Interviewer: The target is the HhH-GPD domain-containing protein from Bacteroidales, and the binder is a minibinder.

Target sequence: MREVMVQYLQHRLLKWFDENHRIFPWREDQATKYQQIVSEILLQRTKAETVAKYYDTFFSKFPDWNALANASLEELEEIMKPLGLYHHRARRLYKLGEDIRRRGGRIPGDENELRDSGFIGLYVTNAFELFILKNRKPLLDVNMSRLLKRYFKPGDFIDVRHDKEIQELANDIIEVRRCKELNWAILDYAALVCKVRNPLCGKCVLNKYCRYYELFQGDVTEKPE
Starting binder sequence: MSEEEKELKKIVKELKKETSAQGLYDAIWELAEFIQYTDDPELSKKAYKALKEFNEKIKKLAK

Computed backbone of the complex, before any changes:
């Protein structure tokens, strides 16, 4: 049963993604590896649409790893102020720049170097592995966790960094040829359909096997008011 | 009181009002979102404490 549910999710979301995906500059062919990874760091605390609005401003100021490595903490705090919750992220970017400077401008080339680097946290390291090292890793955050838990087994929430079950499930799901697209499909679907409040279950392409939908049989979508 | 602390108190107050299984399953994701996005370690502790209490309610509803 689980394998049937996984294959159904993979197929339906990739088909949906081909017609309905969100468009972001960090997903485009011209985005550098630098732009991709720094965008993922910004995305941890900021909605994707806001990062997209701010994208050109940030990368005009800090166009590459050398620019980031030479940035002061004060410069990073100032540029990130419009994104909100910027103190922690600015400090992380500053420490990342120090690591790159210490390495002579070279980013990590494998998992061991990544582990010892300024790229820290489950999400950021998975993004680095996915986009830079070309390893199949899930972009697992609260949004992906919400969709997956609702679909497979509604229950308690555990911080994704400590939830081995959700980590293993996510790893299994994205183990496909179109790994990057499936990651984006799940995140886009969580943002547009499987919302925190009032999920649009009536039009959800996953409702046939969705345990949340089965449990509530509720039309929490598009209330008939 | 900080704006983040006011938001946490609002989320917890709304969660305590939930009387339905569906309401609890949906509302706990607001708390999960807060936990993901807070930088304040004391608010994080308060949020995790609340999460534990509501997770126990969720577990009693699950079969």
């Amino acid at each position: 049963m689980r394998e049937v549910m996984v294959q159904y999710l993979q197929h339906r979301l990739l088909k949906w993604f081909d017609e309905n995906h969100r468009i972001f500059p960090w997903r485009e062919d011209q985005a550098t590896k630098y732009q991709q990874i720094v965008s993922e760091i910004l995305l941890q605390r900021t909605k994707a649409e806001t990062v997209a609005k701010y994208y050109d401003t940030f990368f005009s100021k800090f166009p590459d790893w050398n620019a980031l490595a030479n940035a002061s903490l004060e410069e990073l705090e100032e540029i990130m102020k419009p994104l909100g919750l910027y103190h922690h992220r600015a400090r992380r970017l500053y420490k990342l720049g120090e690591d790159i400077r210490r390495r002579g401008g070279r980013i990590p080339g494998d998992e061991n170097e990544l582990r010892d680097s300024g790229f820290i946290g489950l999400y950021v390291t998975n993004a680095f592995e996915l986009f830079i090292l070309k390893n199949r890793k899930p972009l697992l955050d609260v949004n992906m966790s919400r969709l997956l838990k609702r679909y497979f087994k509604p229950g308690d929430f555990i911080d994704v960094r400590h939830d081995k079950e959700i980590q293993e499930l996510a790893n299994d799901i994205i183990e496909v040829r179109r790994c990057k697209e499936l990651n984006w499909a799940i995140l886009d679907y969580a943002a547009l359909v499987c919302k925190v409040r009032n999920p649009l279950c009536g039009k959800c392409v996953l409702n046939k096997y969705c345990r949340y939908y089965e449990l509530f049989q509720g039309d929490v979508t598009e209330k008939p008011e | 009181m900080s704006e983040e602390e006011k938001e946490l108190k609002k989320i917890v107050k709304e969660l305590k009002k939930e009387t339905s299984a569906q309401g609890l399953y949906d509302a706990i994701w607001e708390l999960a979102e807060f936990i993901q996005y807070t930088d304040d370690p004391e608010l994080s502790k308060k949020a995790y404490k609340a999460l534990k209490e509501f997770n126990e309610k969720i577990k009693k509803l699950a079969k």

Designer: Everything we discuss is computed, not measured: a model predicts each interface and estimates from it how binding changes.

Interviewer: The first mutant carries E30Q and I58V. What happens?

Designer: Predicted binding is essentially unchanged, so the starting design remains the running best. E30 sits on the binder's helix 2 and forms a salt bridge with the target's R197. Q30 gives up the charge but still hydrogen-bonds to R197, which may be why the loss is tolerated. Position 58, on helix 3, has no steady target contact with either side chain. Y48 also loses its hydrogen bond to the target's D159.

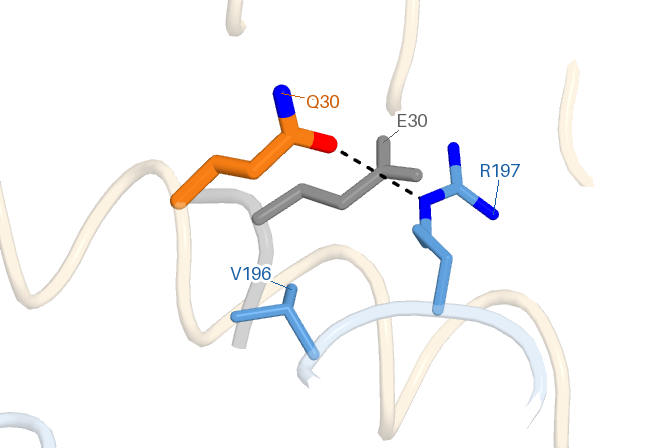
E30Q in close-up, with the old side chain in gray, the new one in orange and the target's V196 and R197 in blue. Dashes in these pictures mark polar contacts in a single prediction; the text goes by what most predictions agree on, which may be fewer bonds.

Interviewer: Next come Q36N, on helix 2, and Y48F, on helix 3, both made on the starting design.

Designer: Together they are predicted to be harmless, but they bring no gain, and the running best stays put. The side chain of Q36 hydrogen-bonds to the backbone of the target's V142. N36 loses that bond yet still packs against V142, and its own backbone now bonds to R161. F48 lacks tyrosine's hydroxyl, so the hydrogen bond to D159 goes and only a slight touch remains. Elsewhere, the binder's D39 gains a salt bridge with R91, which perhaps offsets some of the loss.

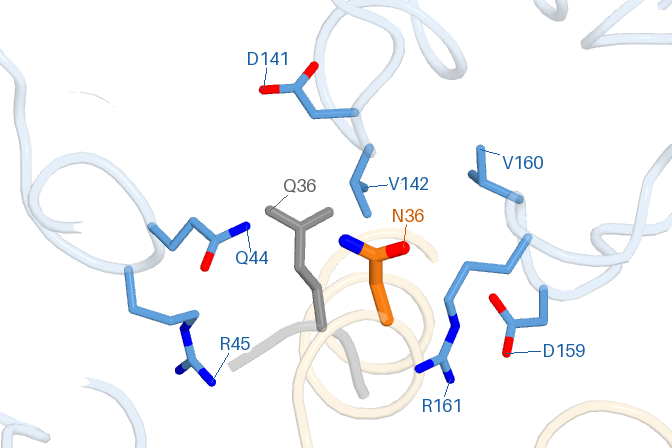
Q36N in close-up, near the target's D141, V142, V160 and R161.

Interviewer: What about W29Y with E30W, neighbors on helix 2?

Designer: This pair is predicted to impair binding, and it is not kept. W29 lies against the target's V142, S145, R146, K149 and F157, whereas Y29 reaches only R146 and F157. A smaller aromatic ring probably covers less of this surface. W30 meanwhile trades the salt bridge with R197 for packing on V196 and R197. Since both changed at once, the blame can't be divided.

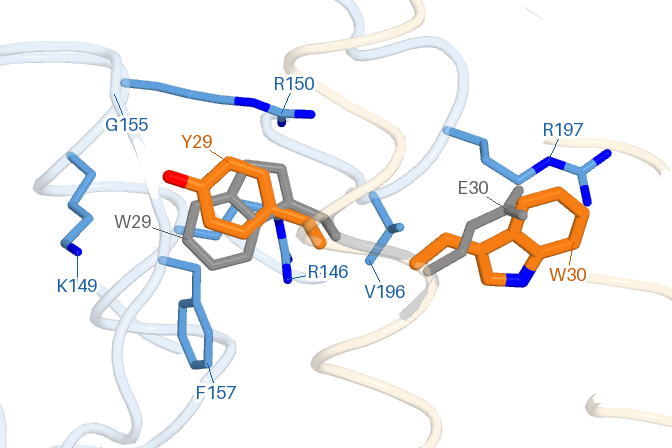
W29Y and E30W in close-up, with the target's R146, F157, V196 and R197 among the residues drawn.

Interviewer: The next mutant pairs Q22D, on helix 2, with I58V.

Designer: Predicted binding is sharply reduced, and the running best is still the starting design. Q22 hydrogen-bonds to the target's Y212 and packs against F216; D22 keeps only the F216 contact. I58V touches nothing steadily and was also present in the harmless E30Q mutant, so suspicion falls on Q22D. The likely problem is a negative charge placed close to the target's own acidic D219.

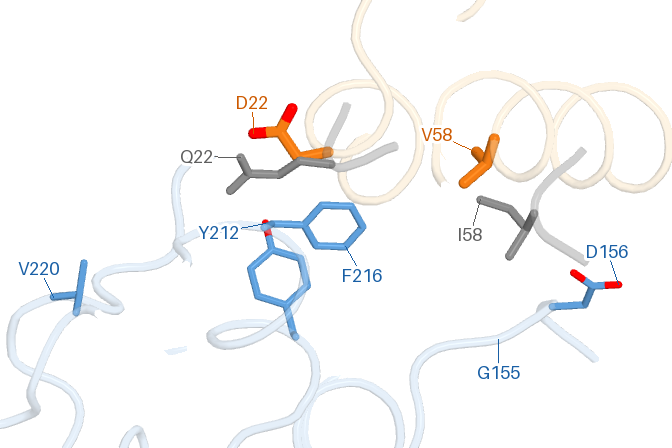
Q22D and I58V in close-up, with the target's Y212, F216 and V220 among the residues drawn.

Interviewer: Then position 22 is tried again, as Q22N, along with Y37L and L51V.

Designer: This time predicted binding is unchanged, and the running best stays as it was. N22 also loses the hydrogen bond to Y212, but it packs on F216, D219 and V220. Being uncharged, it would avoid the repulsion suspected for aspartate. L37, on helix 2, keeps R45 but drops Q44, and V51, on helix 3, still packs on F157. The salt bridge from the binder's K59 to D156 disappears without a visible penalty overall.

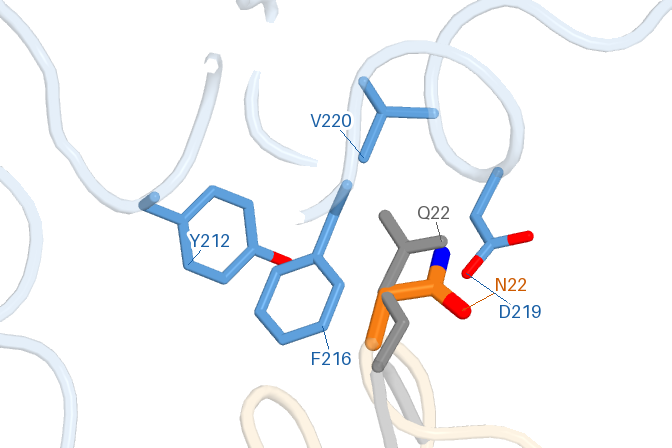
Q22N in close-up, beside the target's Y212, F216, D219 and V220.

Interviewer: Now W29D, T38Q and I58K, again on the starting design.

Designer: The combination is predicted to be very harmful and is dropped. The model can no longer place any of the three new side chains reliably against the target. T38, in a loop, only grazed R45, and I58 had no steady contact, so W29D is the natural suspect, though it isn't isolated. A small, charged side chain is likely a poor substitute for a broad aromatic one against V142 and F157.

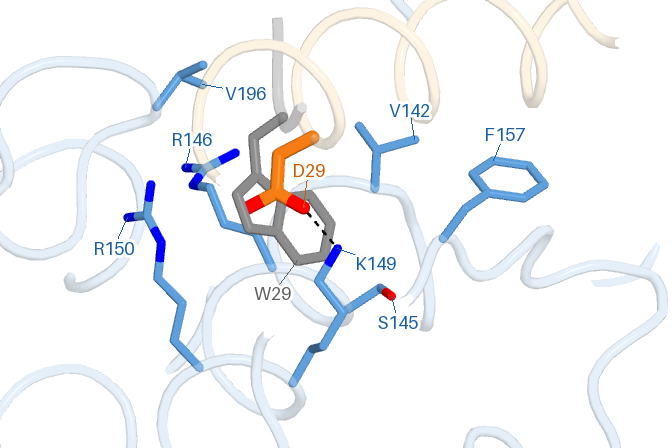
W29D in close-up, with the target's V142, S145, R146, K149 and F157 among the residues drawn.

Interviewer: The next mutant has Q22K, D39E and I58A.

Designer: Predicted binding is improved, and all three substitutions are carried forward in a new running best. K22 loses the hydrogen bond to Y212 but packs on Y212, F216 and D219, where its positive charge probably suits the acidic D219. In the loop after helix 2, E39 keeps its packing on H88 and adds a hydrogen bond to it, plus a salt bridge with R91. A58 still has no steady contact. The gain belongs to the set, since no variant separates its members.

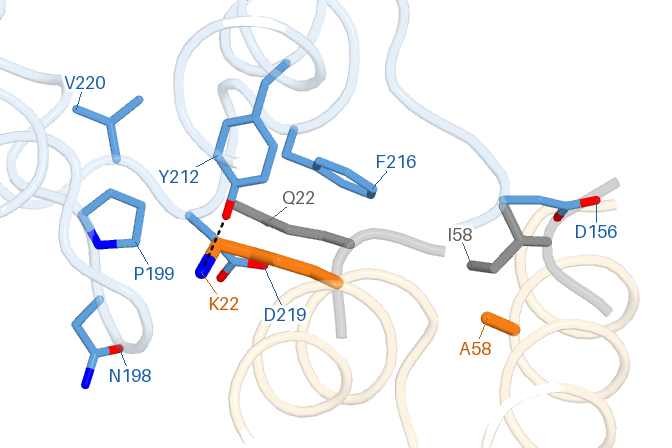
Q22K and I58A in close-up, with the target's D156, Y212, F216 and D219 among the residues drawn.

Interviewer: On that new background, K22Q, W29D and N55H are introduced together.

Designer: They are predicted to impair binding severely, so K22, W29 and N55 all stay. Once more the model finds no dependable placement for the changed residues. N55, on helix 3, had packed on D156, and K22 on the Y212 and F216 patch. W29D is common to both mutants that lose their placement, which fits the idea that a charged side chain can't replace tryptophan here, but neither mutant tests it alone.

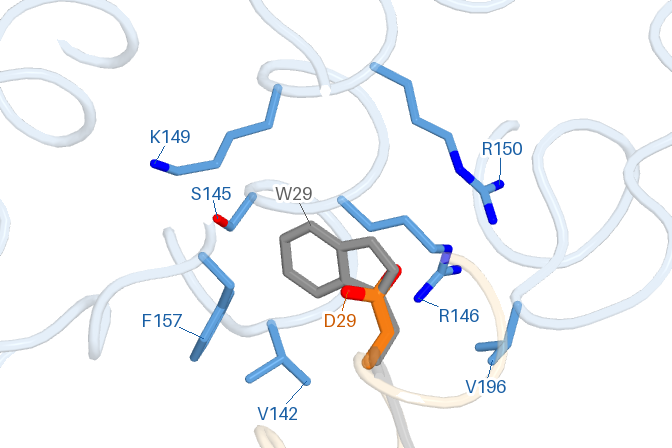
W29D in close-up on the newer background, with the target's V142, R146, K149 and F157 among the residues drawn.

Interviewer: What do E18D, Y25E and A32I do?

Designer: Predicted binding falls a long way, and none of the three is retained. D18, in the loop before helix 2, loses the salt bridge that E18 makes with the target's R197. E25 actually touches more than Y25 did, packing on F157, Y212 and F216, and I32 still packs on F157. So more contact doesn't mean better predicted binding. An acidic side chain among aromatic ones may be unfavorable, but the lost salt bridge could matter as well.

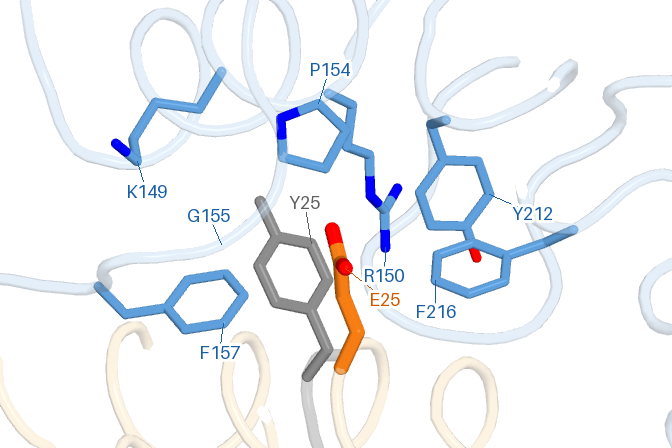
Y25E in close-up, with the target's P154, F157, Y212 and F216 among the residues drawn.

Interviewer: And K22Q with Y48Q?

Designer: Predicted binding doesn't move appreciably, so the running best keeps K22 and Y48. Q22 regains a hydrogen bond to Y212 and still packs on F216, D219 and V220, while Q48 merely brushes D159. Glutamine's neutral, polar side chain seems able to stand in for lysine here. W29 also loses its packing on V142, with no clear overall cost.

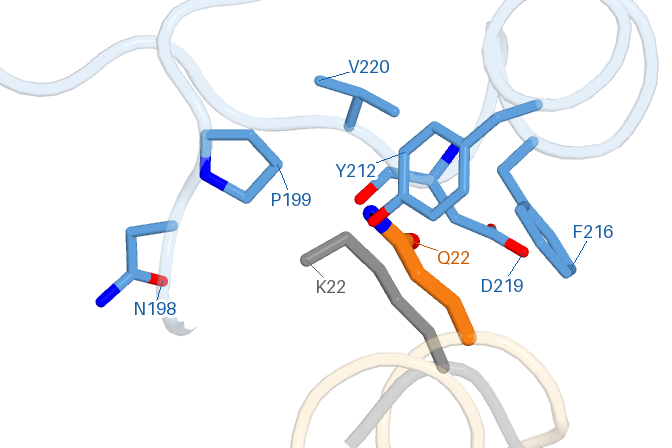
K22Q in close-up, with the target's Y212, F216, D219 and V220 among the residues drawn.

Interviewer: The next pair is V12I, on helix 1, and Q36Y, on helix 2.

Designer: The pair is predicted to be helpful, and both substitutions join the running best. Position 12 has no steady target contact before or after, so Q36Y is the likelier source, though it wasn't tested alone. Q36 had a side-chain hydrogen bond to the backbone of V142. Y36 gives that up and packs on D141, V160 and R161 instead, perhaps because its larger ring reaches more of the surface. A32 loses its packing on F157.

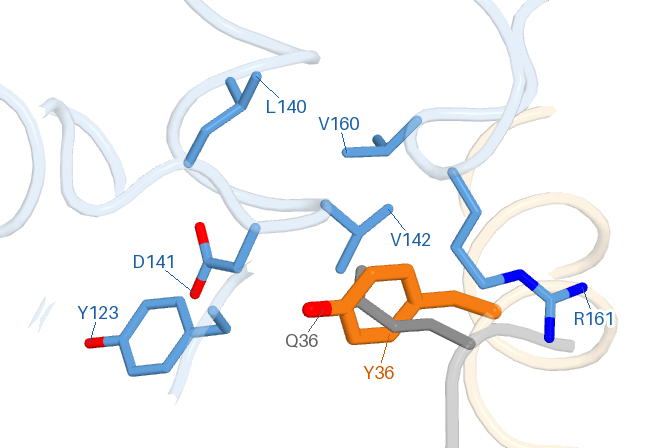
Q36Y in close-up, with the target's D141, V142, V160 and R161 among the residues drawn.

Interviewer: From there, A21V, Y25E and Y36H are made together.

Designer: That mutant is predicted to bind much more weakly, and Y36 and Y25 remain. H36 packs on V142, and its backbone hydrogen-bonds to R161, but the packing on D141, V160 and R161 is gone. E25 only skims P154, G155 and F216, where Y25 had packed firmly. V21 still packs on F216. Losing tyrosine's ring at two places is a plausible cause, but the contacts can't say which matters more.

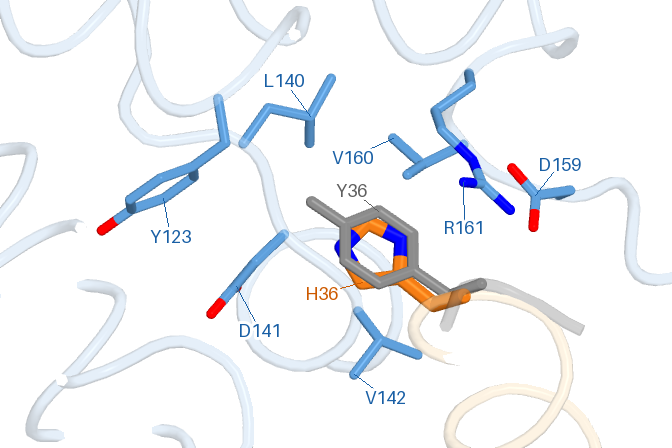
Y36H in close-up, with the target's D141, V142, V160 and R161 among the residues drawn.

Interviewer: Next is a set of four: I28G on helix 2, and S44Y, Y48I and K59R on helix 3.

Designer: Predicted binding is improved again, and all four are carried forward. S44 had no steady contact, whereas Y44 packs on the target's D159 and hydrogen-bonds to it. I48 still packs on D159. R59 packs on D156 and forms a salt bridge with it, where K59 had only a faint contact. G28 barely reaches F157. The new tyrosine offers both a ring and a polar hydroxyl, which may help, but the four aren't separated.

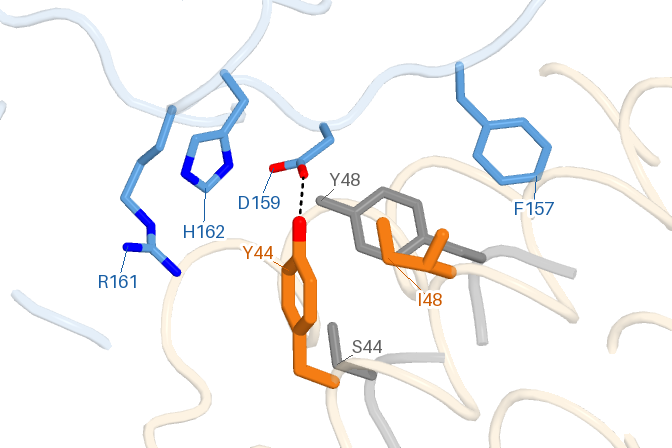
S44Y and Y48I in close-up, with the target's F157, D159, R161 and H162 drawn.

Interviewer: Then D26T, A27E, E30N and E33D, all on helix 2.

Designer: This set is predicted to be strongly harmful, and the running best is untouched. T26 keeps the hydrogen bond to Y212 but loses D26's salt bridge with R150. N30 loses the one with R197, and so does E18, while E27 gains one there. D33 hardly meets V142. Leaving the positive R150 without its acidic partner may be costly, though four changes came together.

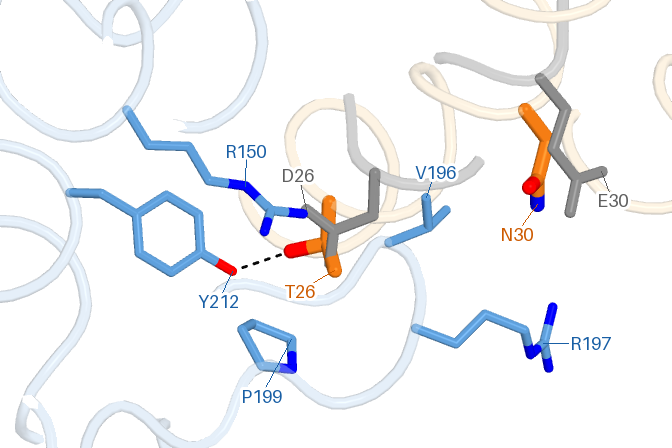
D26T and E30N in close-up, with the target's R150, V196, R197 and Y212 among the residues drawn.

Interviewer: And D26F, E30M and Y37W?

Designer: Predicted binding drops heavily, so these are rejected too. F26 packs on R197 and P199 but loses the salt bridge with R150 and the hydrogen bond to Y212. M30 packs on R197 without its salt bridge, and E18 loses its own. W37 keeps Q44 and R45 and adds a backbone hydrogen bond to R45. Hydrophobic packing probably doesn't make up for the missing negative charges beside the arginines.

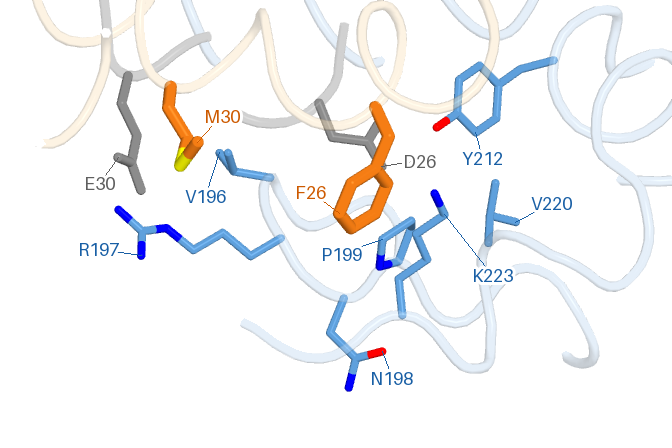
D26F and E30M in close-up, with the target's R197, P199 and Y212 among the residues drawn.

Interviewer: Which design stands as the overall best?

Designer: It is the one that gained I28G, S44Y, Y48I and K59R, on top of Q22K, D39E, I58A, V12I and Q36Y. Its binding is predicted to be far better than the starting design's.

Final binder sequence: MSEEEKELKKIIKELKKETSAKGLYDAGWELAEFIYYTEDPELYKKAIKALKEFNEKARKLAK

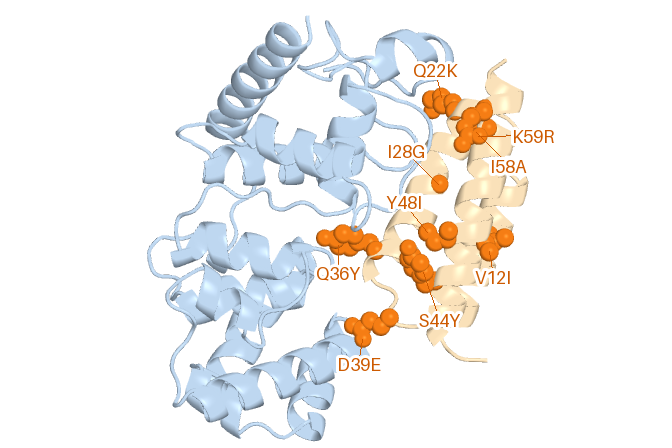
The whole final complex, with the target in pale blue, the binder in pale orange and the side chains that differ from the start as orange spheres.

Interviewer: So what does this target want from a binder?

Designer: The predictions favor a broad aromatic side chain at W29, over V142, R146, K149 and F157; tyrosine and aspartate there both came in weaker mutants. They also favor tyrosine at 25 and 36, with glutamate at 25 and histidine at 36 best avoided, though those results are shared with other substitutions.

Acids suit the arginines: D26 for R150, and E18 and E30 for R197. At 30, glutamine is tolerated, while the mutants with tryptophan, asparagine or methionine fare worse. Position 22 accepts lysine, glutamine or asparagine near D219, but aspartate looks harmful.

On helix 3, the favored set places Y44 and I48 against D159 and R59 against D156. Position 48 is forgiving, since phenylalanine and glutamine there came in harmless mutants. Above all, the predictions favor matching charge and shape over simply adding contacts.